# Substitutions in an antibody Fv against Actinoplanes adenylate cyclase

The starting design was an antibody Fv modelled against adenylate cyclase from Actinoplanes, possibly just one domain of that protein. Structures and outcomes alike were computed rather than measured, with each effect on binding judged from how a structure prediction model rated the interface.

Target sequence: MQRIEVTEDGFTLTVVEEARYSVFGNEVYPRRTSVTEQPWDDIYRIRLTKVDWWPEEPPRICLEVDLTYGEYFEVTEDAEGFGEAVAEICRQVGVPVPDWTAVPDGGLEIL

Starting design: VH: QVQLQQSGAELMKPGASVKISCKATGYTSKISFFEWVKQRPGHGLEWIGEILPLNGVTHYNEKFKGKATFTADKSSNTAYMQLSSLTSEDSAVYYCARKEPGDDTDEYYWGQGTSVTVSS VL: DIKMTQSPSSMYASLGERVTITCKASQDISSWLNWFQQKPGKSPKTLIYRASNLADGVPSRFSGSGSGQDYSLTISSLEYEDMGIYYCLQSYKRPYTFGSGTKLEIK

Backbone model:
């Protein structure tokens, strides 16, 4: 599970990994919560990208955030707060929210 | 209080280059673009392009590609526009403008303008 | 590029008159339209953003309306201080483009 929240200074990405159990009911991997705070200063580019995993299902939209150091984040549209985060980034930049259906294969640059 | 302060008027010779500055103060948004606009007498307003000081991203109107070059200084929240190979058609008032997005607001604030005069 | 067709190019109006200026975009701009006022020797001043929202400090006699391709700026009761040139700007799709302007003079 992912949750994204956009702030005036950047964004916060929360990732929750659920606990895993053996077939005997023993916990083999604990529930883990990770929080990343990402300032605007370190961001090089933000794009909407399209992922087509299965031919019989509609493509999934991702928010791809590239960092100045060469690292990147991908946040899928299933993340909590995804739509609100895209809208808030666009509001802060001062541009309209892109048409999700018109996202090209090379992605659509927001920032 | 949001303000945009531009550099002073320039009297230039043909073929020279000029660099205009626009300093923003009171601005809380970090990811809002500086817009550059040209106004010649009798020609209205033309969008030249924009730059984001945070990461240096630029977008140019194709009409001004090769004429205008944007740079910025993130630490001073200042944008620069250089106009190259000046001709009399470059004589104009140049404005910078920038949005300060807030709760239900998205209005542009404008600099005072910089007059560039190219003697023929 | 999105073409903005602004009309009229100039007009005379009387104090207290209702004035309407229009801008038509060559395609749908989803209300990403701004209206500016410019007085002689001054920089532009924002009147309306997002087609219908009154900018801070702008008198309530100014209003904006429209959607899609067709937008209007209205001054409900013209005052002497409203003389100047009015411009629209679409900020929907780059390159951003202005209307050609409307010069408003009082009889």

Heavy-chain residues carry the prefix H:, light-chain residues carry L:, and unprefixed residues belong to the target. Numbering runs sequentially along each chain.

In CDR-H1, H:Ile31 lay against the target's helical Trp40, Gln92 and Val93, and H:Phe33 also met Val93. H:Ser29 hydrogen-bonded to the Gln92 backbone, and H:Lys30 formed a salt bridge with Asp9. In CDR-H2, H:Leu52 rested on Leu111 and H:Leu54 on Trp40 and Asp41, while H:Asn55 bonded to the strand backbone at Tyr44.

CDR-H3 supplied hydrogen bonds from H:Lys99 to the Gly94 backbone and from the H:Gly102 backbone to Arg91, with H:Pro101 against Gln92. L:Trp32 covered the target loop from Gly94 to Pro96, and L:Tyr92 joined it at Pro96. Each variant was made from, and compared with, the best design so far, called the parent.

## H:Asp106Val

H:Asp106Val scored above the starting design and became the parent. In CDR-H3, the aspartate had only grazed Gly94, whereas valine settled against it. Glycine offers no charged partner, so a small nonpolar neighbour probably suited it better than a carboxylate, which is costly to strip of water. Elsewhere, H:Tyr27 gained a hydrogen bond to Glu8, H:Asn55 one to the Ile43 backbone, and H:Lys74 a salt bridge with Asp41.

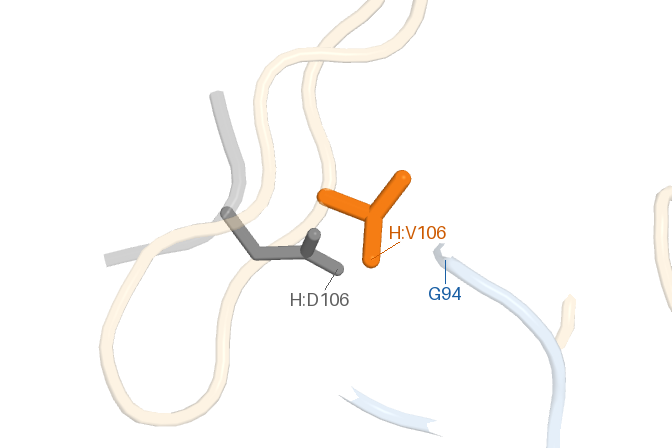
H:Asp106Val beside target Gly94, with the old side chain gray, the new one orange and the target blue. The close-ups each come from a single predicted structure, whose polar contacts are dashed; the discussion ignores those that don't recur across predictions.

## H:Lys99Ala

The calculation strongly disfavored H:Lys99Ala, and the parent stayed. This CDR-H3 lysine had lain against Gly94 and hydrogen-bonded to its backbone. With alanine, the complex could not be modelled with confidence. A methyl group has neither lysine's reach nor its hydrogen-bond donor, and either loss may have mattered.

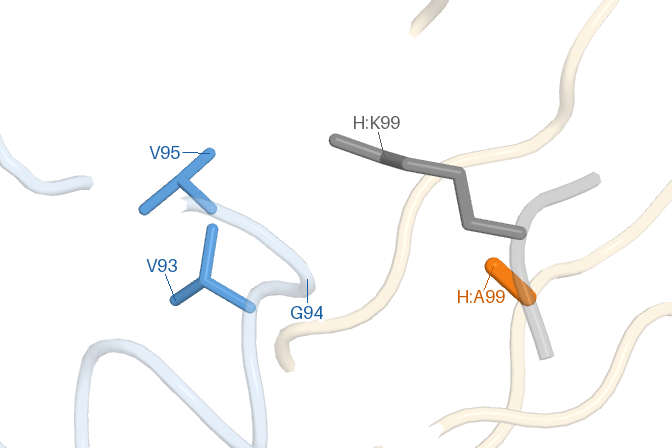
H:Lys99Ala with target Val93, Gly94 and Val95.

## H:Gly102Ala

H:Gly102Ala was favored and carried forward. The CDR-H3 glycine had made a backbone hydrogen bond to Arg91. Alanine only brushed that residue, and the backbone of H:Asp103 took over the bond. H:Lys30 switched from Asp9 to Asp41, while H:Leu54 lost its contact with Asp41 and H:Asn55 its bond to Ile43. These exchanges do not clearly explain the gain, though alanine may have steadied the loop by restricting its backbone.

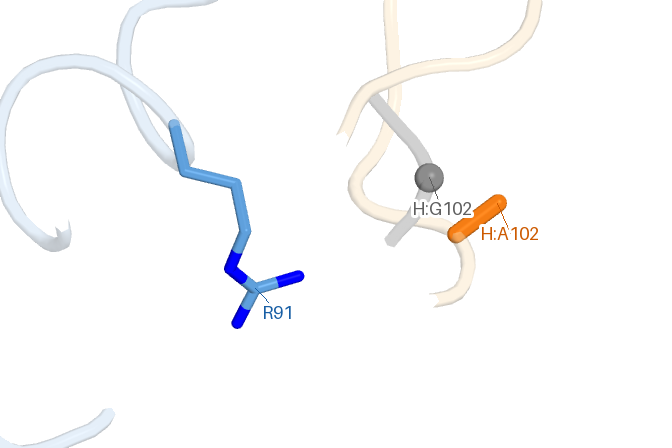
H:Gly102Ala next to target Arg91.

## H:Ser29Gly + H:Leu54Phe + H:Pro101Ile

With H:Ser29Gly + H:Leu54Phe + H:Pro101Ile, the design fell far below the parent and was set aside. No reliable placement emerged. In the parent, serine had bonded to the Gln92 backbone, leucine had rested on Trp40, and proline had met Arg91 and Gln92. Losing a hydroxyl, adding a bulky ring or freeing the CDR-H3 backbone could each have been responsible.

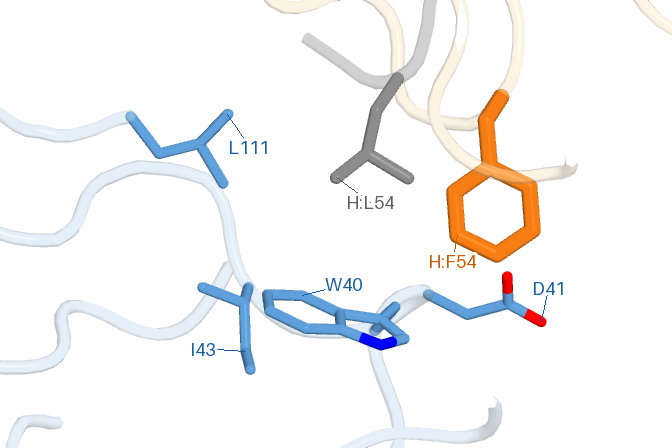
H:Leu54Phe among target Trp40, Asp41, Ile43 and Leu111.

## H:Ile31Leu + H:Thr105Ser + L:Ser91Asn

H:Ile31Leu + H:Thr105Ser + L:Ser91Asn scored above the parent, and all three were kept. Leucine retained isoleucine's contacts with Trp40, Gln92 and Val93 but gave up Ile89 and Leu111, as H:Phe33 moved from Val93 to Leu111. H:Ser105 skimmed Arg91 as threonine had, and L:Asn91, in CDR-L3, lost serine's faint contact with Pro96.

H:Lys30 regained Asp9, while H:Ser29 lost its bond to Gln92 and H:Tyr27 its packing against Glu8. The hydrophobic side chains may have shared the surface more comfortably, but no one substitution can be credited.

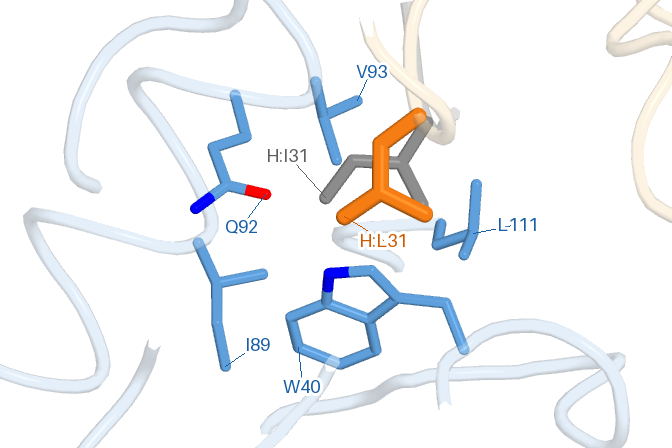
H:Ile31Leu with target Trp40, Ile89, Gln92, Val93 and Leu111.

## H:Pro53Ala

H:Pro53Ala scored about level with the parent and was not adopted. Neither residue at this CDR-H2 position made lasting contact with the target, which probably explains the tolerance. A salt bridge from H:Lys74 to Asp41 appeared without evident benefit.

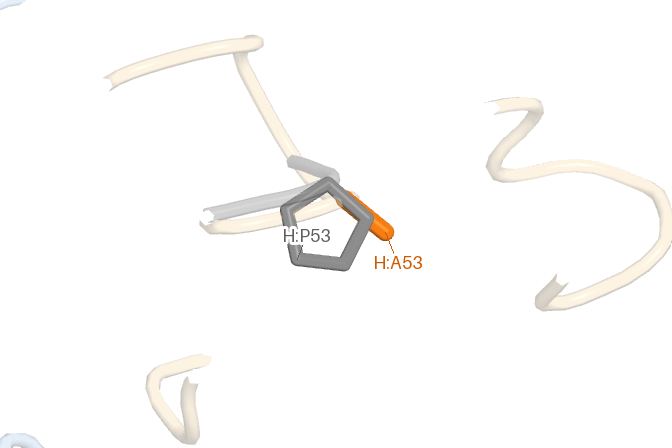
H:Pro53Ala, with no target residue near enough to draw.

## H:Lys30Leu + H:Leu31Val + H:Lys99Leu

The calculation heavily disfavored H:Lys30Leu + H:Leu31Val + H:Lys99Leu, so the parent stood. The predicted arrangement was too uncertain to read. H:Lys30 had paired with Asp9 and Asp41 and leaned on Trp40, and leucine could not replace its charge. Valine shortened the side chain facing Trp40, Gln92 and Val93. H:Lys99 had only lightly touched Val93 and Gly94 in this parent, but its earlier sensitivity made it another suspect.

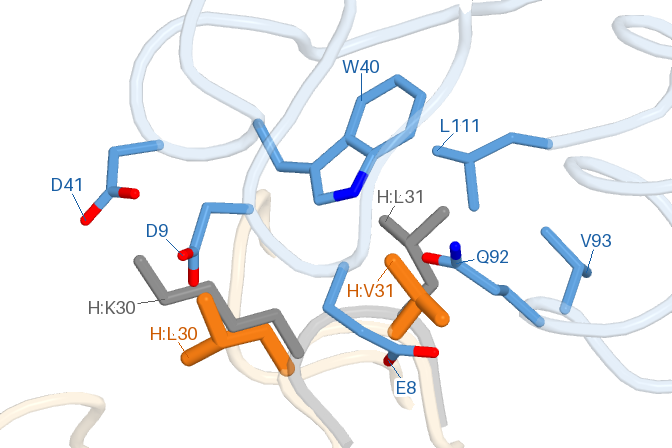
H:Leu31Val and H:Lys30Leu, laid onto the parent's pose, with target Glu8, Asp9, Trp40, Asp41, Gln92, Val93 and Leu111.

## H:Asp103Ser

H:Asp103Ser made little difference to the calculation, and the parent was retained. Aspartate and serine both sat at the fringe of Arg91. Although an acid near an arginine suggests a salt bridge, this charge appeared dispensable.

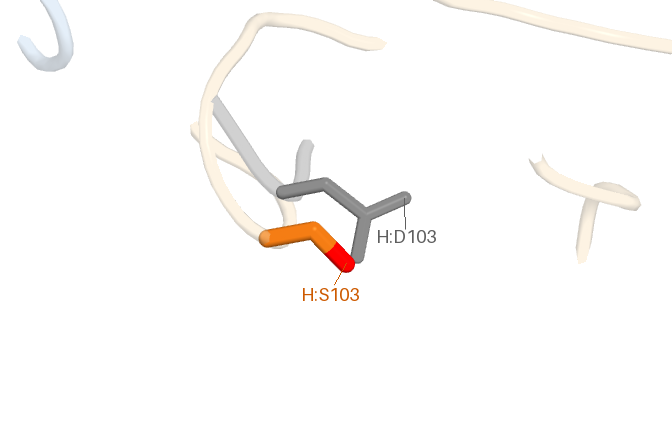
H:Asp103Ser, with no target residue within drawing range.

## H:Leu31Ile + H:Val57Arg + H:Val106Gly

H:Leu31Ile + H:Val57Arg + H:Val106Gly scored below the parent and was dropped. In CDR-H2, valine had scarcely reached Tyr44. Arginine lay along Tyr44 and Arg45, bonded to the backbones of Tyr44 and Leu111, and formed a salt bridge with Glu109, which also gained a bond from H:His59. H:Ile31 recovered Leu111, H:Phe33 returned to Val93, and H:Ser29 bonded to Gln92 again.

However, H:Gly106 lost valine's contact with Gly94, H:Tyr27 its bond to Glu8, and H:Lys30 its bridge to Asp41. Undoing the Gly94 packing may have outweighed the new polar contacts, though the arginine's own effect remained unknown.

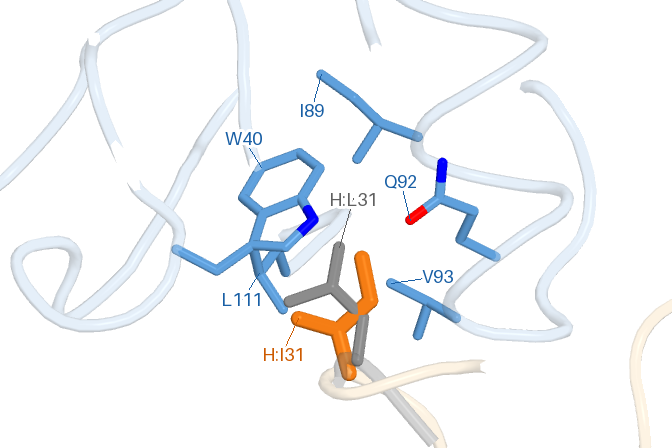
H:Leu31Ile with target Trp40, Ile89, Gln92, Val93 and Leu111.

## H:Pro53Ala + H:Asp103Tyr + L:Arg94Lys

The calculation favored H:Pro53Ala + H:Asp103Tyr + L:Arg94Lys, making it the new parent. H:Ala53 stayed clear of the target, H:Tyr103 grazed Arg91 as aspartate had, and L:Lys94, in CDR-L3, kept arginine's slight contact with Val95. The H:Ala102 backbone gained a hydrogen bond to Arg91, while H:Lys30 lost Asp9.

H:Pro53Ala had been neutral alone, which points to the other substitutions or to the combination. Their marginal contacts offer little explanation, so the benefit may have come through loop positioning.

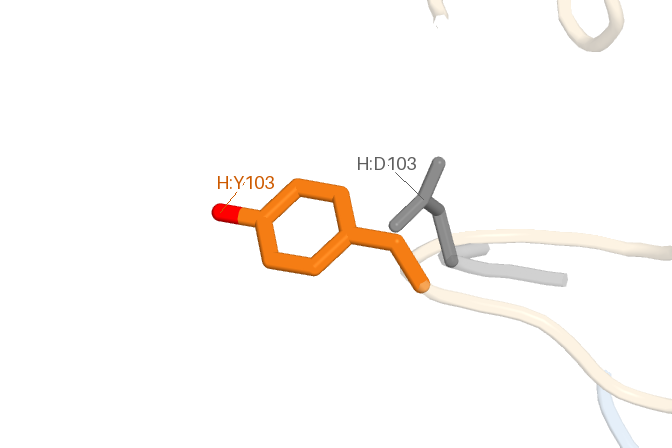
H:Asp103Tyr, with no target residue close enough to show.

## H:Leu54Val + H:Asn55Tyr + H:Ser105Pro

H:Leu54Val + H:Asn55Tyr + H:Ser105Pro scored far below the parent and went no further. The shorter H:Val54 kept Asp41 but no longer reached Trp40. H:Tyr55 lay against Tyr44 and Thr68 without asparagine's bond to the Tyr44 backbone, and H:Pro105 lost serine's light touch on Arg91. The CDR-H2 losses were plausible causes, although proline could also have distorted CDR-H3.

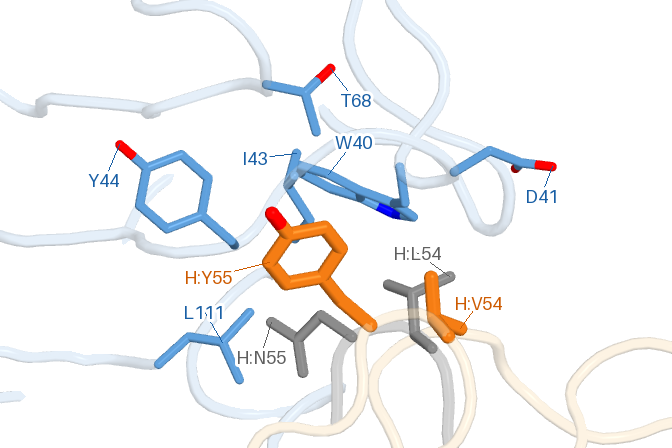
H:Asn55Tyr and H:Leu54Val with target Trp40, Asp41, Ile43, Tyr44, Thr68 and Leu111.

## H:Asn55Leu + H:Lys99Thr + H:Ala102Tyr

H:Asn55Leu + H:Lys99Thr + H:Ala102Tyr was disfavored by a wide margin and discarded. H:Leu55 nestled against Ile43, Tyr44 and Leu111, but its side chain could not hydrogen-bond to the strand. H:Thr99 lost lysine's faint contacts with Val93 and Gly94, and H:Tyr102 lacked alanine's backbone bond to Arg91. H:Val106 also left Gly94, while H:Phe33 gained Val93. The added hydrophobic contact apparently could not offset these losses.

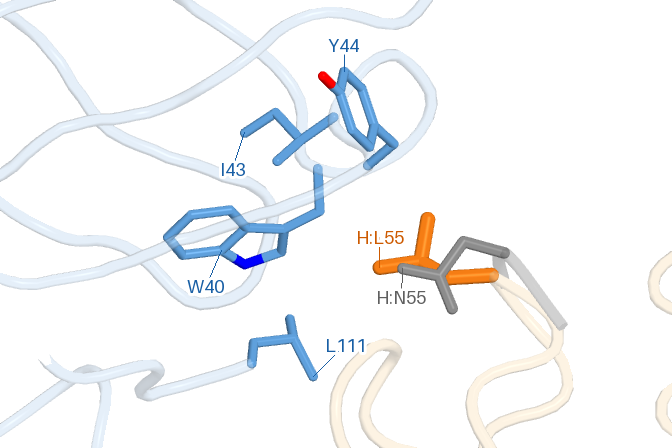
H:Asn55Leu with target Trp40, Ile43, Tyr44 and Leu111.

## H:Ala102Val + H:Tyr103Asp + L:Tyr92Trp

The calculation placed H:Ala102Val + H:Tyr103Asp + L:Tyr92Trp below the parent, which was kept. H:Val102 lost the bond to Arg91, perhaps because a branched side chain fitted the loop poorly. H:Asp103 stayed peripheral, and L:Trp92 covered Pro96 as tyrosine had.

Farther away, H:Lys30 left Trp40 and gained Asp9, H:Tyr27 lost its bond to Glu8, and H:Leu52 left Leu111. New contacts from H:Asn55 to Ile43 and H:Val57 to Tyr44 evidently did not compensate.

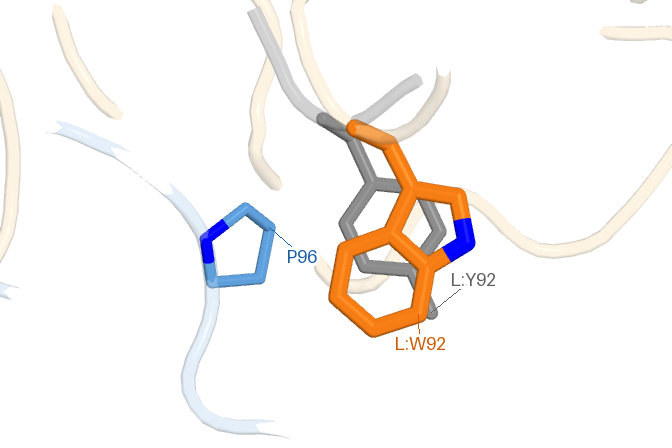
L:Tyr92Trp against target Pro96.

## H:Ser32Asn + H:Ala102Tyr + H:Val106Thr

H:Ser32Asn + H:Ala102Tyr + H:Val106Thr landed far below the parent and was not kept. In CDR-H1, serine had just touched Gln92, whereas asparagine bonded to the backbones of Gln92 and Val93. H:Lys30 gained Asp9, H:Phe33 gained Val93, and H:Asn55 bonded to Ile43. Yet H:Tyr102 again lacked the Arg91 bond, and H:Thr106, similar to valine in shape but more polar, only skimmed Gly94. These CDR-H3 losses probably counted for more than the gains.

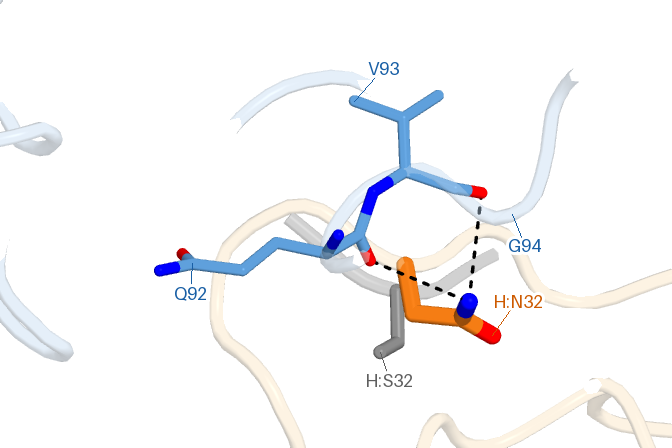
H:Ser32Asn beside target Gln92, Val93 and Gly94.

## H:Tyr103Ile + H:Ser105Val + H:Val106Ile

The calculation strongly disfavored H:Tyr103Ile + H:Ser105Val + H:Val106Ile, leaving the parent in place. H:Ile106 preserved the packing on Gly94 and H:Phe33 gained Val93, but H:Ile103 and H:Val105 lost their predecessors' slight contacts with Arg91. Such small changes hardly explain the drop. Added branching close to the backbone may have strained CDR-H3.

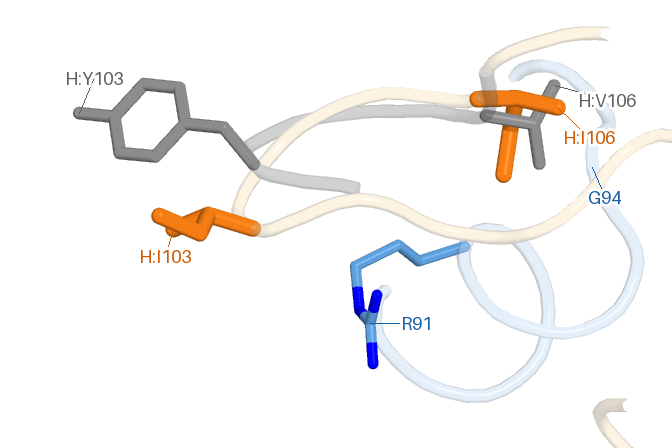
H:Val106Ile and H:Tyr103Ile with target Arg91 and Gly94.

## H:Ser32Tyr + H:Tyr103Phe + L:Lys94Tyr

H:Ser32Tyr + H:Tyr103Phe + L:Lys94Tyr scored far below the parent and was set aside. H:Tyr32 lost serine's light contact with Gln92, while H:Phe103 and L:Tyr94 remained at the edges of Arg91 and Val95, respectively. H:Tyr27 lost its bond to Glu8, H:Lys30 left Trp40, and H:Leu52 left Leu111. In exchange, H:Lys30 reached Asp9, H:Phe33 met Val93, and H:Asn55 bonded to Ile43. A bulky ring at H:32 may have displaced CDR-H1, though that substitution was not tested alone.

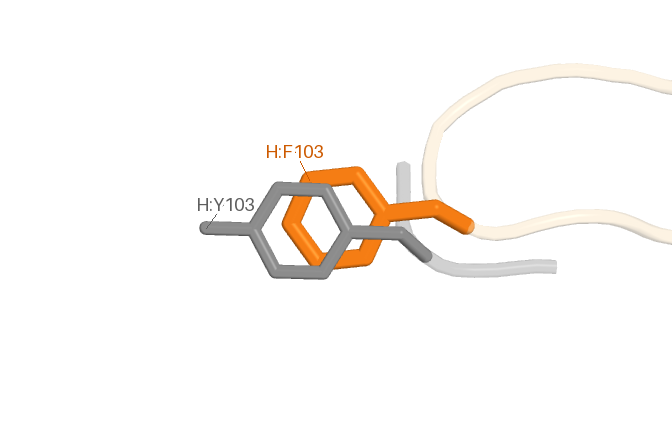
H:Tyr103Phe, with no target residue near enough to appear.

## The resulting design

The best design carried H:Ile31Leu + H:Pro53Ala + H:Gly102Ala + H:Asp103Tyr + H:Thr105Ser + H:Asp106Val + L:Ser91Asn + L:Arg94Lys. It scored far above the starting design, with a confidently predicted interface.

Final design: VH: QVQLQQSGAELMKPGASVKISCKATGYTSKLSFFEWVKQRPGHGLEWIGEILALNGVTHYNEKFKGKATFTADKSSNTAYMQLSSLTSEDSAVYYCARKEPAYDSVEYYWGQGTSVTVSS VL: DIKMTQSPSSMYASLGERVTITCKASQDISSWLNWFQQKPGKSPKTLIYRASNLADGVPSRFSGSGSGQDYSLTISSLEYEDMGIYYCLQNYKKPYTFGSGTKLEIK

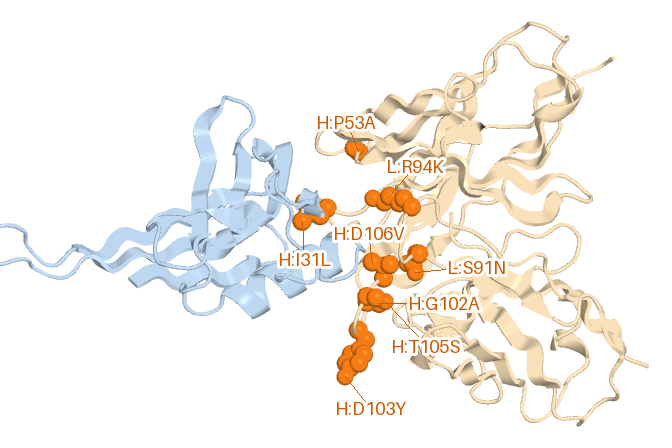
The whole final complex, with the target pale blue, the binder pale orange and side chains that differ from the start shown as orange spheres.

## What this target wants from a binder

The predictions favored hydrophobic cover for Trp40, Val93 and Leu111, supplied by leucines at H:31, H:52 and H:54 and by H:Phe33. The aromatic L:Trp32 and L:Tyr92 covered the Gly94 to Pro96 loop, and H:Pro101 rested on Gln92. Around this packing, the best model paired H:Lys30 with Asp41, H:Tyr27 with Glu8, and the H:Asn55 amide with the Tyr44 backbone.

The clearest predicted preferences, from single substitutions, lay in CDR-H3: nonpolar valine over aspartate at H:106 facing Gly94, alanine over glycine at H:102 beside Arg91, and lysine over alanine at H:99. That lysine is worth keeping even though its contacts later faded. H:53 and H:103 tolerated some change.

The calculation disfavored variants that replaced H:Lys99, H:Leu54 or H:Asn55, enlarged H:102 beyond alanine, or weakened the packing at H:106. Most of that evidence came from combined substitutions, so individual blame is uncertain. New contacts elsewhere did not rescue these variants, and the predictions favor preserving the existing packing and backbone hydrogen bonds before reaching for more.